User: The target is a sigma factor from Lactococcus lactis subsp. cremoris, or possibly one domain of it.

Target sequence: MVNLKEYENKVNDYAIEITKYLISRGSQLIDAEDAVQDTLVKILSLDIFIEPDKLRAFMYRTSIRTYINSYNRSKHYQKIIANCKMKLATLRE

Starting antibody Fv: VH: EVKLEESGGGLVQPGGSMKLSCVASGFTLGFHFANWVRQSPEKGLDWVAEIMPKALGGVTHYAESVKGRFTISRDDSKNSVYLQMNNLRPEDTGIYYCTPDDFIIEYWGQGTLVTVSA VL: DVVMTQTPLSLPVSLGDQASISCRSSQSLLGSDGYSYLHWFLQKPGQSPKLLIYKASERASGVPERFSGSGSGTDFTLKISRVEAEDLGVYFCSQNYFPPETFGGGTKLEIK

A model of the two together, with the target as the first chain:
């Protein structure tokens, strides 16, 4: 049985971990926080449920996607954003 | 040029073991989630295993049908992912592909055929 | 796991016809970023799968405009406006929003 308090604590811990990861790969703090926040809110509000053993992988994948997609919507931003995207995701368009 | 090249497949008896390799070139595989996916006439495309980047802890996950028998691993210095398969069953027969699990999933290698037959 | 249901199983066409393939997921694939994480692949005989459409409606590089994807959440459609001989093969949908990645059963596009 899933202990909701422990589940929520893990979600919060992973959110902090992922934010630090994105920053270490060149993201600005606010962009990293934004990328994590939407997923965090969905999980904590019980809008979606992810099995505990899959939770960390899901949160990382979703947060990285959100960051990359936000970058693509902001195509007029300069080289710094493009370079940060390349370091974080190693993706090319 | 981006390439993925799977190898190590072949004919093996039930209960046998085999190790598959996947080598990437033209991009850094170590930044990606990596997967093994297999294809058979009976089941179509069927996910087998996943491994996270080492920077994210290198955590592995397996399809229930292979859990305890298969082990996915990665060697970022060789830009490679592996699948150790033990206690093979006829149901494991198929073409095995390695695929990155990210937004750019447009590159599949040729696959490597695994045939498990008595 | 998310179940991907693909219809039809086989789609016979004449060259120049419009073709339409359906994919339905057991859970919504709509992310908070506004994209649905549903992808379409074509596998030609003797070849590995190749990406056609990603995130429901985005054409992969080099994919002709006659291919279009639509849908959101749980119901998705791939359309080919005028089928050419090079379009024949098996079409798969897949999702990679929820782990693990799962695939539809495939639709074989073939000549009548």
């Amino acid at each position: 049985m899933v202990n909701l308090k422990e589940y929520e604590n893990k979600v919060n811990d992973y959110a902090i971990e992922i934010t630090k990861y994105l920053i270490s790969r060149g993201s600005q703090l606010i962009d990293a926080e934004d990328a994590v926040q939407d997923t965090l809110v969905k999980i904590l509000s019980l809008d979606i449920f992810i099995e505990p053993d899959k939770l960390r992988a899901f949160m990382y994948r979703t947060s990285i996607r959100t960051y990359i997609n936000s970058y693509n919507r902001s195509k007029h931003y300069q080289k710094i954003i493009a370079n940060c995207k390349m370091k974080l995701a190693t993706l090319r368009e | 040029e981006v390439k993925l090249e799977e190898s190590g497949g072949g004919l093996v008896q039930p209960g046998g073991s085999m190790k598959l390799s996947c080598v990437a070139s033209g991009f850094t595989l170590g930044f990606h989630f990596a997967n093994w996916v297999r294809q058979s006439p009976e089941k179509g495309l069927d996910w087998v295993a996943e491994i996270m980047p080492k920077a994210l802890g290198g955590v592995t996950h397996y399809a229930e049908s292979v859990k305890g028998r298969f082990t996915i691993s990665r060697d970022d210095s060789k830009n490679s992912v592996y699948l150790q398969m033990n206690n093979l069953r006829p149901e494991d027969t198929g073409i095995y592909y390695c695929t990155p699990d990210d937004f750019i999933i447009e590159y599949w290698g040729q696959g490597t055929l695994v045939t498990v037959s008595a | 796991d998310v179940v991907m249901t693909q219809t039809p199983l086989s789609l016979p066409v004449s060259l120049g016809d419009q073709a339409s393939i359906s994919c339905r997921s057991s859970q919504s694939l709509l992310g908070s970023d506004g994209y649905s994480y549903l992808h379409w692949f074509l596998q030609k005989p003797g070849q590995s799968p190749k990406l056609l459409i990603y995130k429901a409606s985005e054409r992969a590089s080099g994919v002709p405009e006659r291919f279009s994807g639509s849908g959101s959440g749980t119901d998705f459609t791939l359309k080919i406006s005028r089928v050419e001989a090079e379009d024949l093969g098996v079409y798969f949908c897949s999702q990679n929003y929820f782990p693990p990645e799962t695939f539809g059963g495939g639709t074989k596009l073939e000549i009548k």

What is the site like?

Model: It is a mostly helical surface with an adjoining loop. All structures and binding outcomes here are computed predictions, not measurements. Numbering runs sequentially along each chain, and each round is compared with the baseline, the best design so far.

User: Does the variant with heavy methionine 52 to leucine and light aspartate 33 to threonine bind less or more avidly than the starting baseline?

Model: Less avidly, by prediction. One substitution branches a flexible side chain and the other removes a charge. Neither design is placed reliably on the target, so contacts cannot explain the drop.

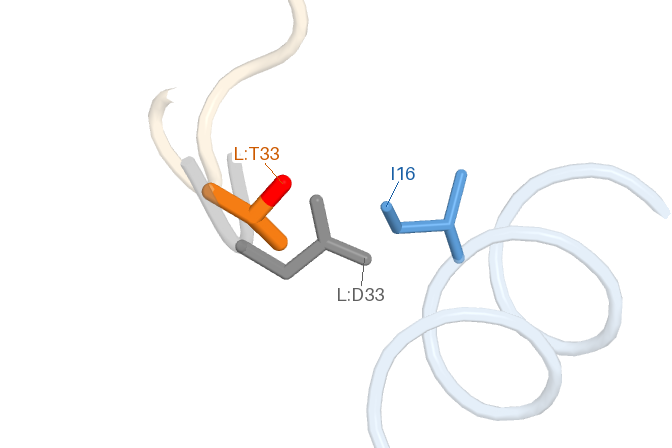
Light aspartate 33 to threonine near target Ile16, with the old binder overlaid on the new pose, the old side chain gray, the new orange and the target blue. The close-ups each come from a single predicted structure, whose polar contacts are dashed; the text follows the consensus of the predictions, so the two can differ.

User: With heavy methionine 52 to leucine and heavy aspartate 102 to isoleucine, would the complex be more or less stable?

Model: Less stable, as modelled, so the baseline stays. CDR-H3 trades an acid for a hydrophobic side chain, and the binding position remains uncertain.

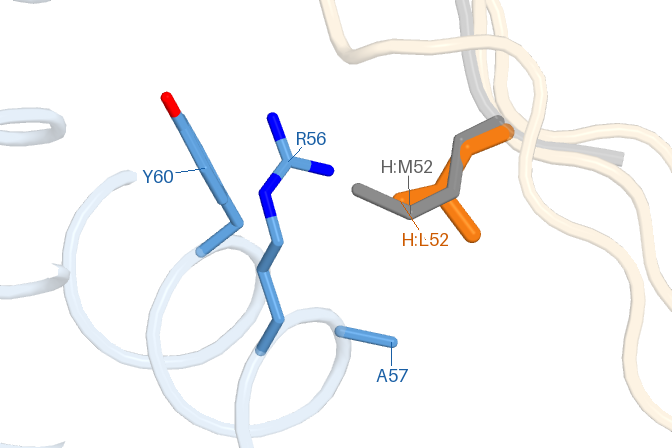
Heavy methionine 52 to leucine, with target Arg56, Ala57 and Tyr60.

User: In which direction do light aspartate 33 to glycine and light tyrosine 97 to phenylalanine push binding?

Model: Downward, in the prediction. CDR-L1 loses a carboxylate and CDR-L3 a hydroxyl, with no dependable structure to show why that matters.

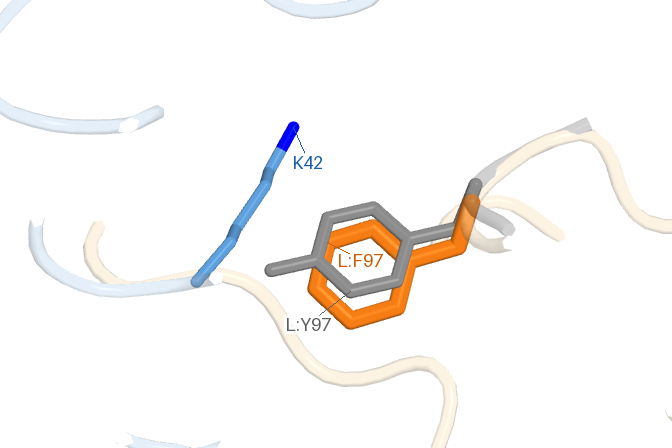
Light tyrosine 97 to phenylalanine near target Lys42, with the old binder overlaid.

User: Good or bad for binding: light serine 32 to alanine with light tyrosine 97 to leucine?

Model: Neither, as predicted binding is about the same. Both positions become less polar, the placement stays unresolved, and neither substitution is kept.

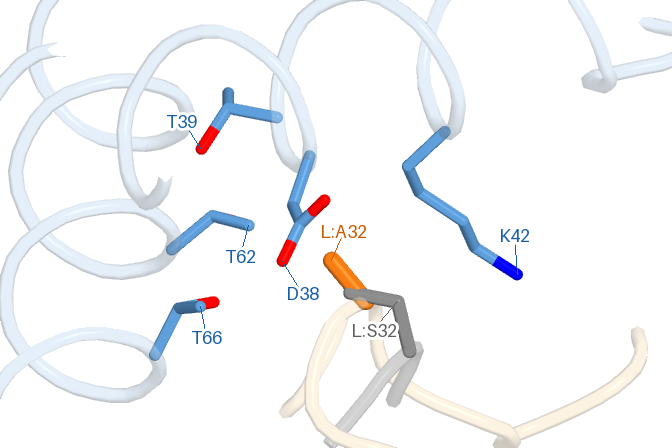
Light serine 32 to alanine, with target Asp38, Thr39 and Lys42.

User: Weaker or stronger: the binder with heavy aspartate 101 to glutamate and heavy isoleucine 104 to tyrosine?

Model: Weaker, by prediction. Both CDR-H3 side chains grow, the first keeping its charge, but there are no trustworthy contacts to interpret.

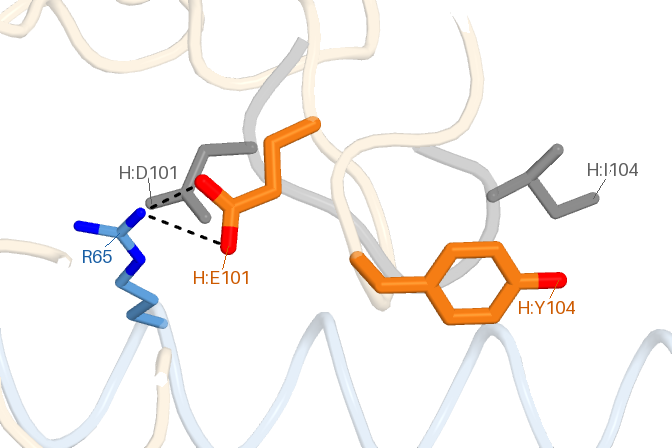
Heavy aspartate 101 to glutamate and isoleucine 104 to tyrosine near target Arg65, with the old binder overlaid.

User: With heavy alanine 55 to phenylalanine and heavy leucine 56 to aspartate, does the antibody bind less or more avidly?

Model: Less avidly, as computed. CDR-H2 gains a ring and an acid without finding a definite position on the target. The starting design remains the baseline.

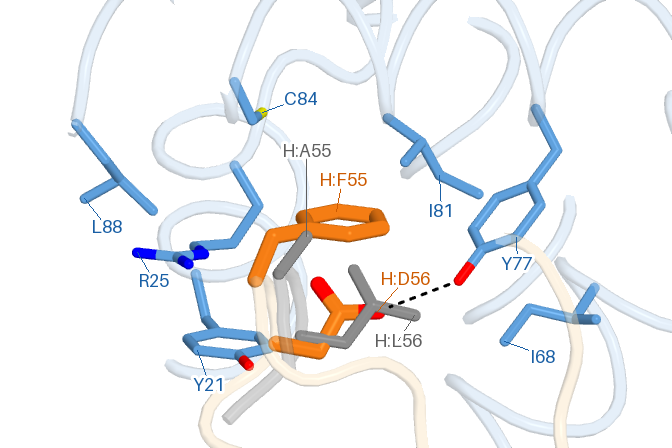
Heavy alanine 55 to phenylalanine and leucine 56 to aspartate near target Tyr21, Arg25 and Ile68, with the old binder overlaid.

User: Would light aspartate 33 to glutamate and light tyrosine 37 to tryptophan make the complex more or less stable?

Model: Less stable, in the prediction. These substitutions enlarge an acid and an aromatic in CDR-L1, but the arrangement is too uncertain to supply a reason.

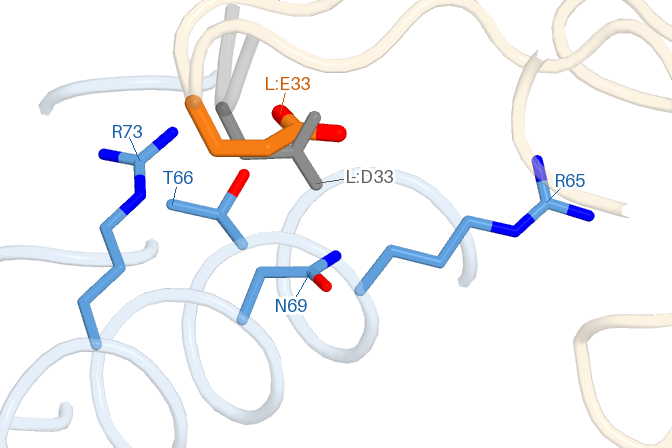
Light aspartate 33 to glutamate, with target Arg65, Thr66, Asn69 and Arg73.

User: Which way do light serine 32 to alanine and light proline 100 to glycine push binding?

Model: Sharply upward, by prediction, and both enter the baseline. The antibody now has a well-defined position, with light Ala32 resting against target Asp38. Light Gly100 makes no lasting contact, so any contribution is probably indirect, perhaps freeing CDR-L3 from proline's rigid backbone. Ala32 brings no net gain when paired with light Leu97, which points toward the glycine, but neither is tested alone.

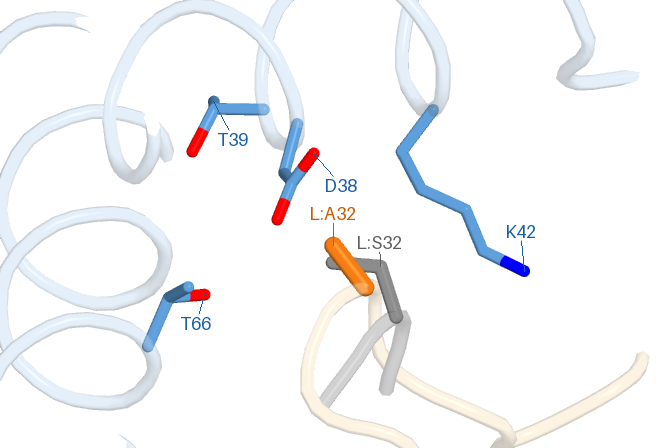
Light serine 32 to alanine, with target Asp38, Thr39, Lys42 and Thr66.

User: Good or bad for binding: heavy leucine 56 to alanine with light proline 99 to threonine?

Model: Good, as modelled, and both are carried forward. Heavy Leu56 lies against target Tyr21 and Tyr60 and has a backbone hydrogen bond to Arg56. Alanine keeps only Tyr60, while heavy Ala55 picks up Tyr21. Light Pro99 touches target Ile50, Lys54 and Phe58, whereas threonine retains just Lys54. Heavy Phe103 also loses its hold on target Arg61, Ile64 and Arg65. These mostly lost contacts do not explain the gain.

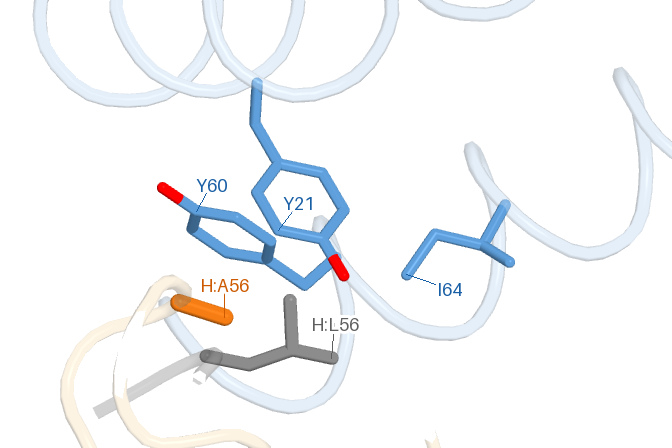
Heavy leucine 56 to alanine, with target Tyr21, Tyr60 and Ile64.

User: Weaker or stronger: the binder with heavy alanine 55 to proline and heavy phenylalanine 103 to tyrosine?

Model: Stronger, by prediction, making this the baseline. Where heavy Phe103 has no steady contact, tyrosine lies along target Arg61, Ile64, Arg65 and Ile68, with a backbone hydrogen bond to Arg65. A ring with a polar tip plausibly suits this mix of isoleucines and long charged side chains. Heavy Ile104 also reaches target Ile68, and heavy Ala56 regains the backbone bond to Arg56. Heavy Pro55 only grazes target Tyr21 but may stiffen CDR-H2, so the credit cannot be divided.

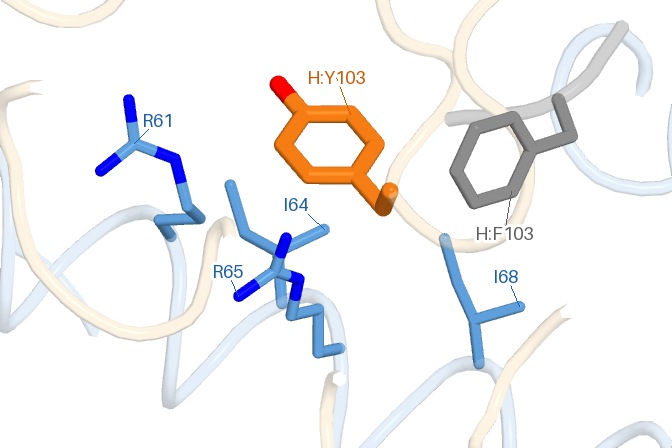
Heavy phenylalanine 103 to tyrosine near target Arg61, Ile64, Arg65 and Ile68, with the old binder overlaid.

User: Does the variant with heavy phenylalanine 31 to tyrosine and light threonine 99 to phenylalanine bind less or more avidly?

Model: Far less avidly, as computed. In the baseline, heavy Phe31 sits against target Arg25 and Ala89, and light Thr99 against target Lys54. The variant has no reliable placement. Either the added hydroxyl or the bulky ring in CDR-L3 could be responsible.

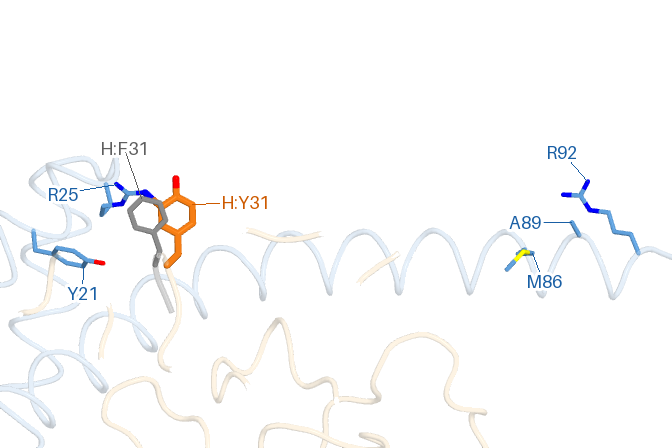
Heavy phenylalanine 31 to tyrosine, with target Tyr21, Arg25 and Ala89.

User: With heavy phenylalanine 31 to tryptophan and light lysine 55 to arginine, would the complex be more or less stable?

Model: Less stable, by prediction. Tryptophan still meets target Arg25 and Ala89, and arginine preserves the hydrogen bond from CDR-L2 to target Asn69. Light Asp33 even adds a backbone bond to target Arg73, so the contacts leave the decline unexplained.

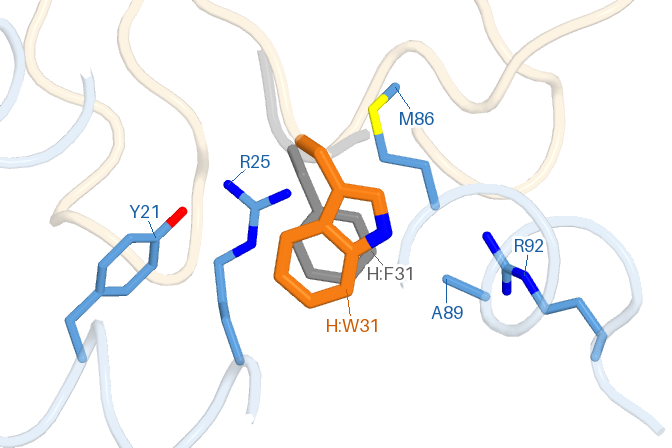
Heavy phenylalanine 31 to tryptophan, with target Tyr21, Arg25 and Ala89.

User: In which direction do heavy tyrosine 103 to tryptophan and heavy isoleucine 104 to valine push binding?

Model: Steeply downward, as modelled. Tryptophan keeps target Ile64, Arg65 and Ile68 but loses Arg61 and the backbone bond to Arg65, while the shorter valine lets go of Ile68. Heavy Met52 also leaves target Arg56. Heavy Asp102 gains a salt bridge to Arg65 and heavy Pro55 settles against Tyr21, yet these apparently cannot offset a poorer CDR-H3 fit along the helix.

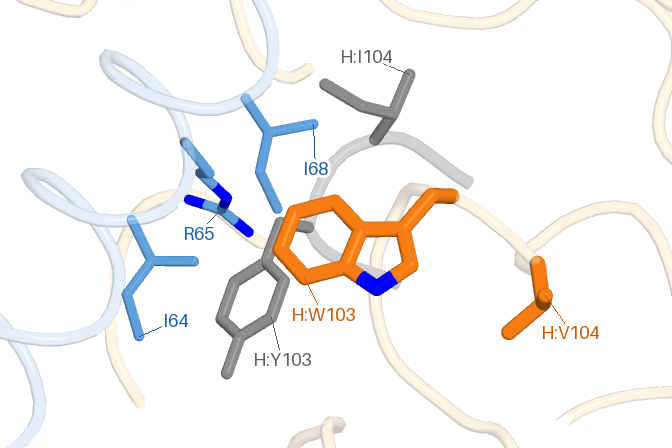
Heavy tyrosine 103 to tryptophan and isoleucine 104 to valine near target Ile64, Arg65 and Ile68, with the old binder overlaid.

User: Good or bad for binding: heavy threonine 28 to lysine with heavy tyrosine 103 to glycine?

Model: Very bad, in the prediction. Heavy position 28 has no persistent contact before or after. Glycine, lacking the ring that spans the helix, merely brushes target Arg65. Heavy Ile104 loses target Ile68, and light Asn96 loses a hydrogen bond to Arg65. New contacts from heavy Pro55 to Tyr21 and light Tyr97 to Lys42 do not compensate. The missing ring is the likelier cause, though it is not isolated.

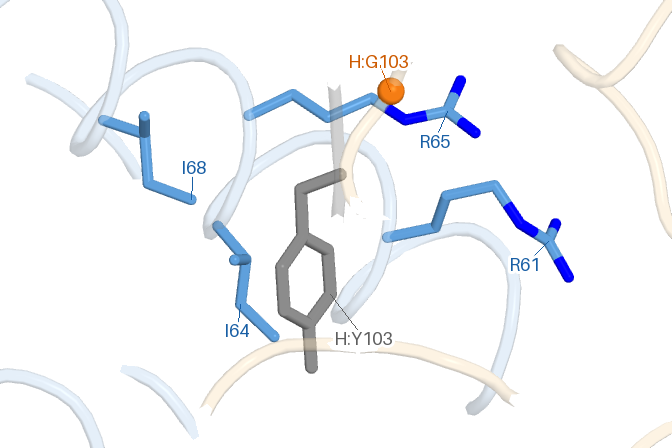
Heavy tyrosine 103 to glycine, with target Arg61, Ile64, Arg65 and Ile68.

User: Weaker or stronger: the binder with heavy phenylalanine 31 to glutamate and light aspartate 33 to threonine?

Model: Much weaker, by prediction, and its placement becomes uncertain. Baseline light Asp33 touches target Thr66 and hydrogen bonds to Asn69, which threonine may not reach. Glutamate could in principle pair with target Arg25, but lacks the flat nonpolar face that heavy Phe31 offers Arg25 and Ala89. Either loss could matter.

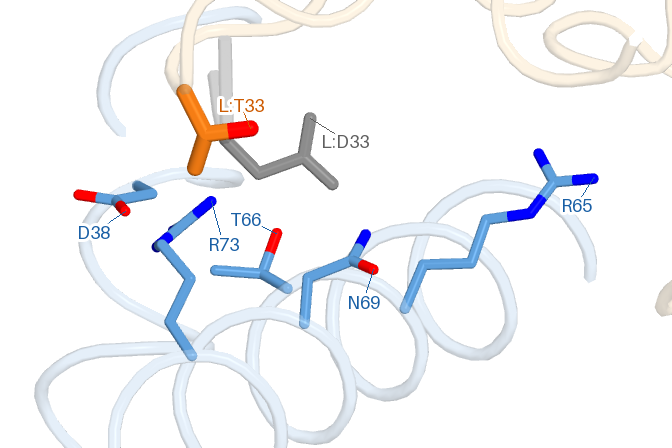
Light aspartate 33 to threonine near target Thr66, Asn69 and Arg73, with the variant overlaid on the earlier pose.

User: With heavy threonine 28 to isoleucine and light leucine 30 to asparagine, does the antibody bind less or more avidly?

Model: Far less avidly, as computed. Locally little changes: heavy position 28 still lacks a steady contact, and light position 30 keeps its backbone hydrogen bond to target Lys42. However, the antibody shifts. Heavy Tyr103 loses target Arg61 and its backbone bond to Arg65, and heavy Met52 loses Arg56, while heavy Asp102 gains a salt bridge to Arg65. The harm seems indirect, and either substitution could cause it.

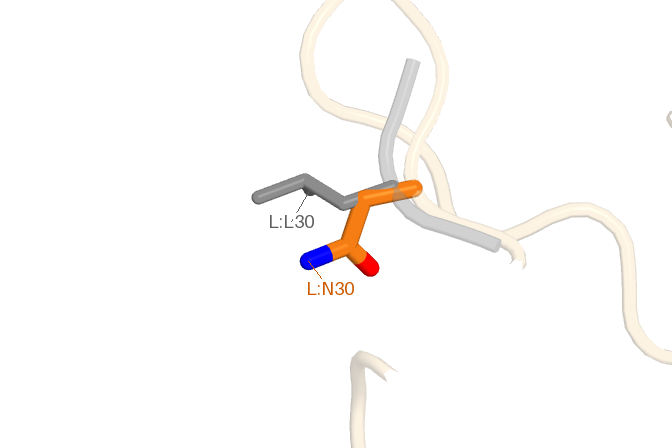
Light leucine 30 to asparagine, with no target residue near enough to draw.

User: Would light tyrosine 97 to proline and light threonine 99 to tyrosine make the complex more or less stable?

Model: Much less stable, by prediction, with no dependable binding position. In the baseline, light Tyr97 leans on target Phe58 and light Thr99 on Lys54. Proline removes an aromatic ring and constrains the backbone, while tyrosine may crowd position 99, as phenylalanine might.

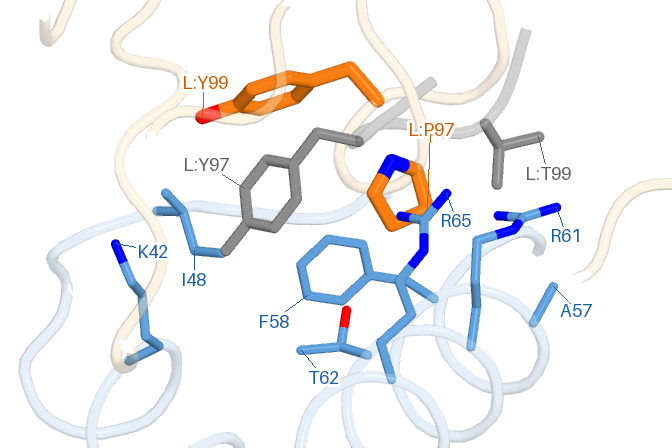
Light tyrosine 97 to proline and threonine 99 to tyrosine near target Lys42, Ile48 and Phe58, with the variant overlaid on the earlier pose.

User: Which way do light alanine 32 to phenylalanine and light tyrosine 35 to phenylalanine push binding?

Model: Far downward, as modelled. Light Phe32 meets target Lys42 instead of Asp38, and light Leu30 loses its backbone bond to Lys42. Light Phe35 still touches target Asn69. Bulk at position 32 may displace CDR-L1, although the lost hydroxyl could also contribute.

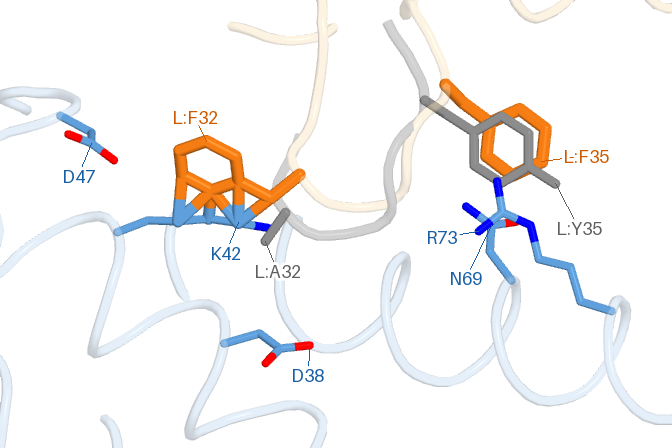
Light alanine 32 to phenylalanine and tyrosine 35 to phenylalanine, with target Asp38, Lys42 and Asn69.

User: Which design is best overall?

Model: The baseline carrying heavy Pro55, Ala56 and Tyr103 with light Ala32, Thr99 and Gly100. It is predicted to bind far better than the start, through a confidently modelled interface.

Final sequence: VH: EVKLEESGGGLVQPGGSMKLSCVASGFTLGFHFANWVRQSPEKGLDWVAEIMPKPAGGVTHYAESVKGRFTISRDDSKNSVYLQMNNLRPEDTGIYYCTPDDYIIEYWGQGTLVTVSA VL: DVVMTQTPLSLPVSLGDQASISCRSSQSLLGADGYSYLHWFLQKPGQSPKLLIYKASERASGVPERFSGSGSGTDFTLKISRVEAEDLGVYFCSQNYFTGETFGGGTKLEIK

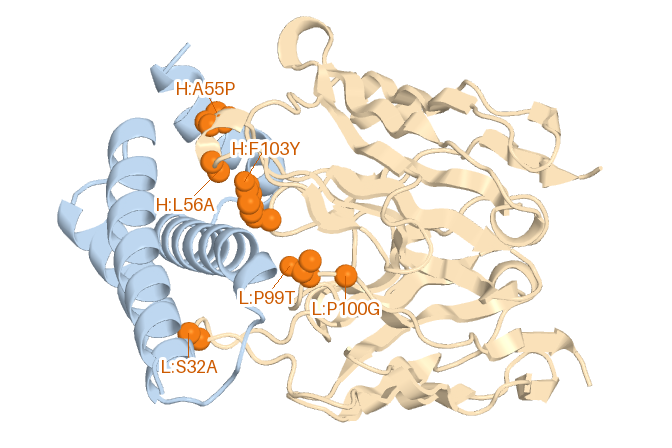
The final complex, with the target pale blue, the binder pale orange and the side chains differing from the start as orange spheres.

User: What does this target want from a binder?

Model: The predictions favor nonpolar packing along its helices, with acids meeting its basic residues. Heavy Tyr103 covers target Arg61, Ile64, Arg65 and Ile68, helped by heavy Ile104. Heavy Glu50, Asp101 and Asp102 form salt bridges with target Arg61, Arg65 and Lys85, respectively. Heavy Phe31, Phe33 and Met52 add packing, while aromatic light Tyr97 and Phe98 meet target Phe58. Polar light Asp33, Tyr37 and Lys55 hydrogen bond to target Asn69.

They also favor small residues at heavy 56 and light 32, 99 and 100. They disfavor rings at light 32 or 99, glycine or tryptophan at heavy 103, and the replacements tried for heavy Phe31, heavy Met52 and light Asp33. Because every substitution comes paired with another, these preferences at single positions remain inferences.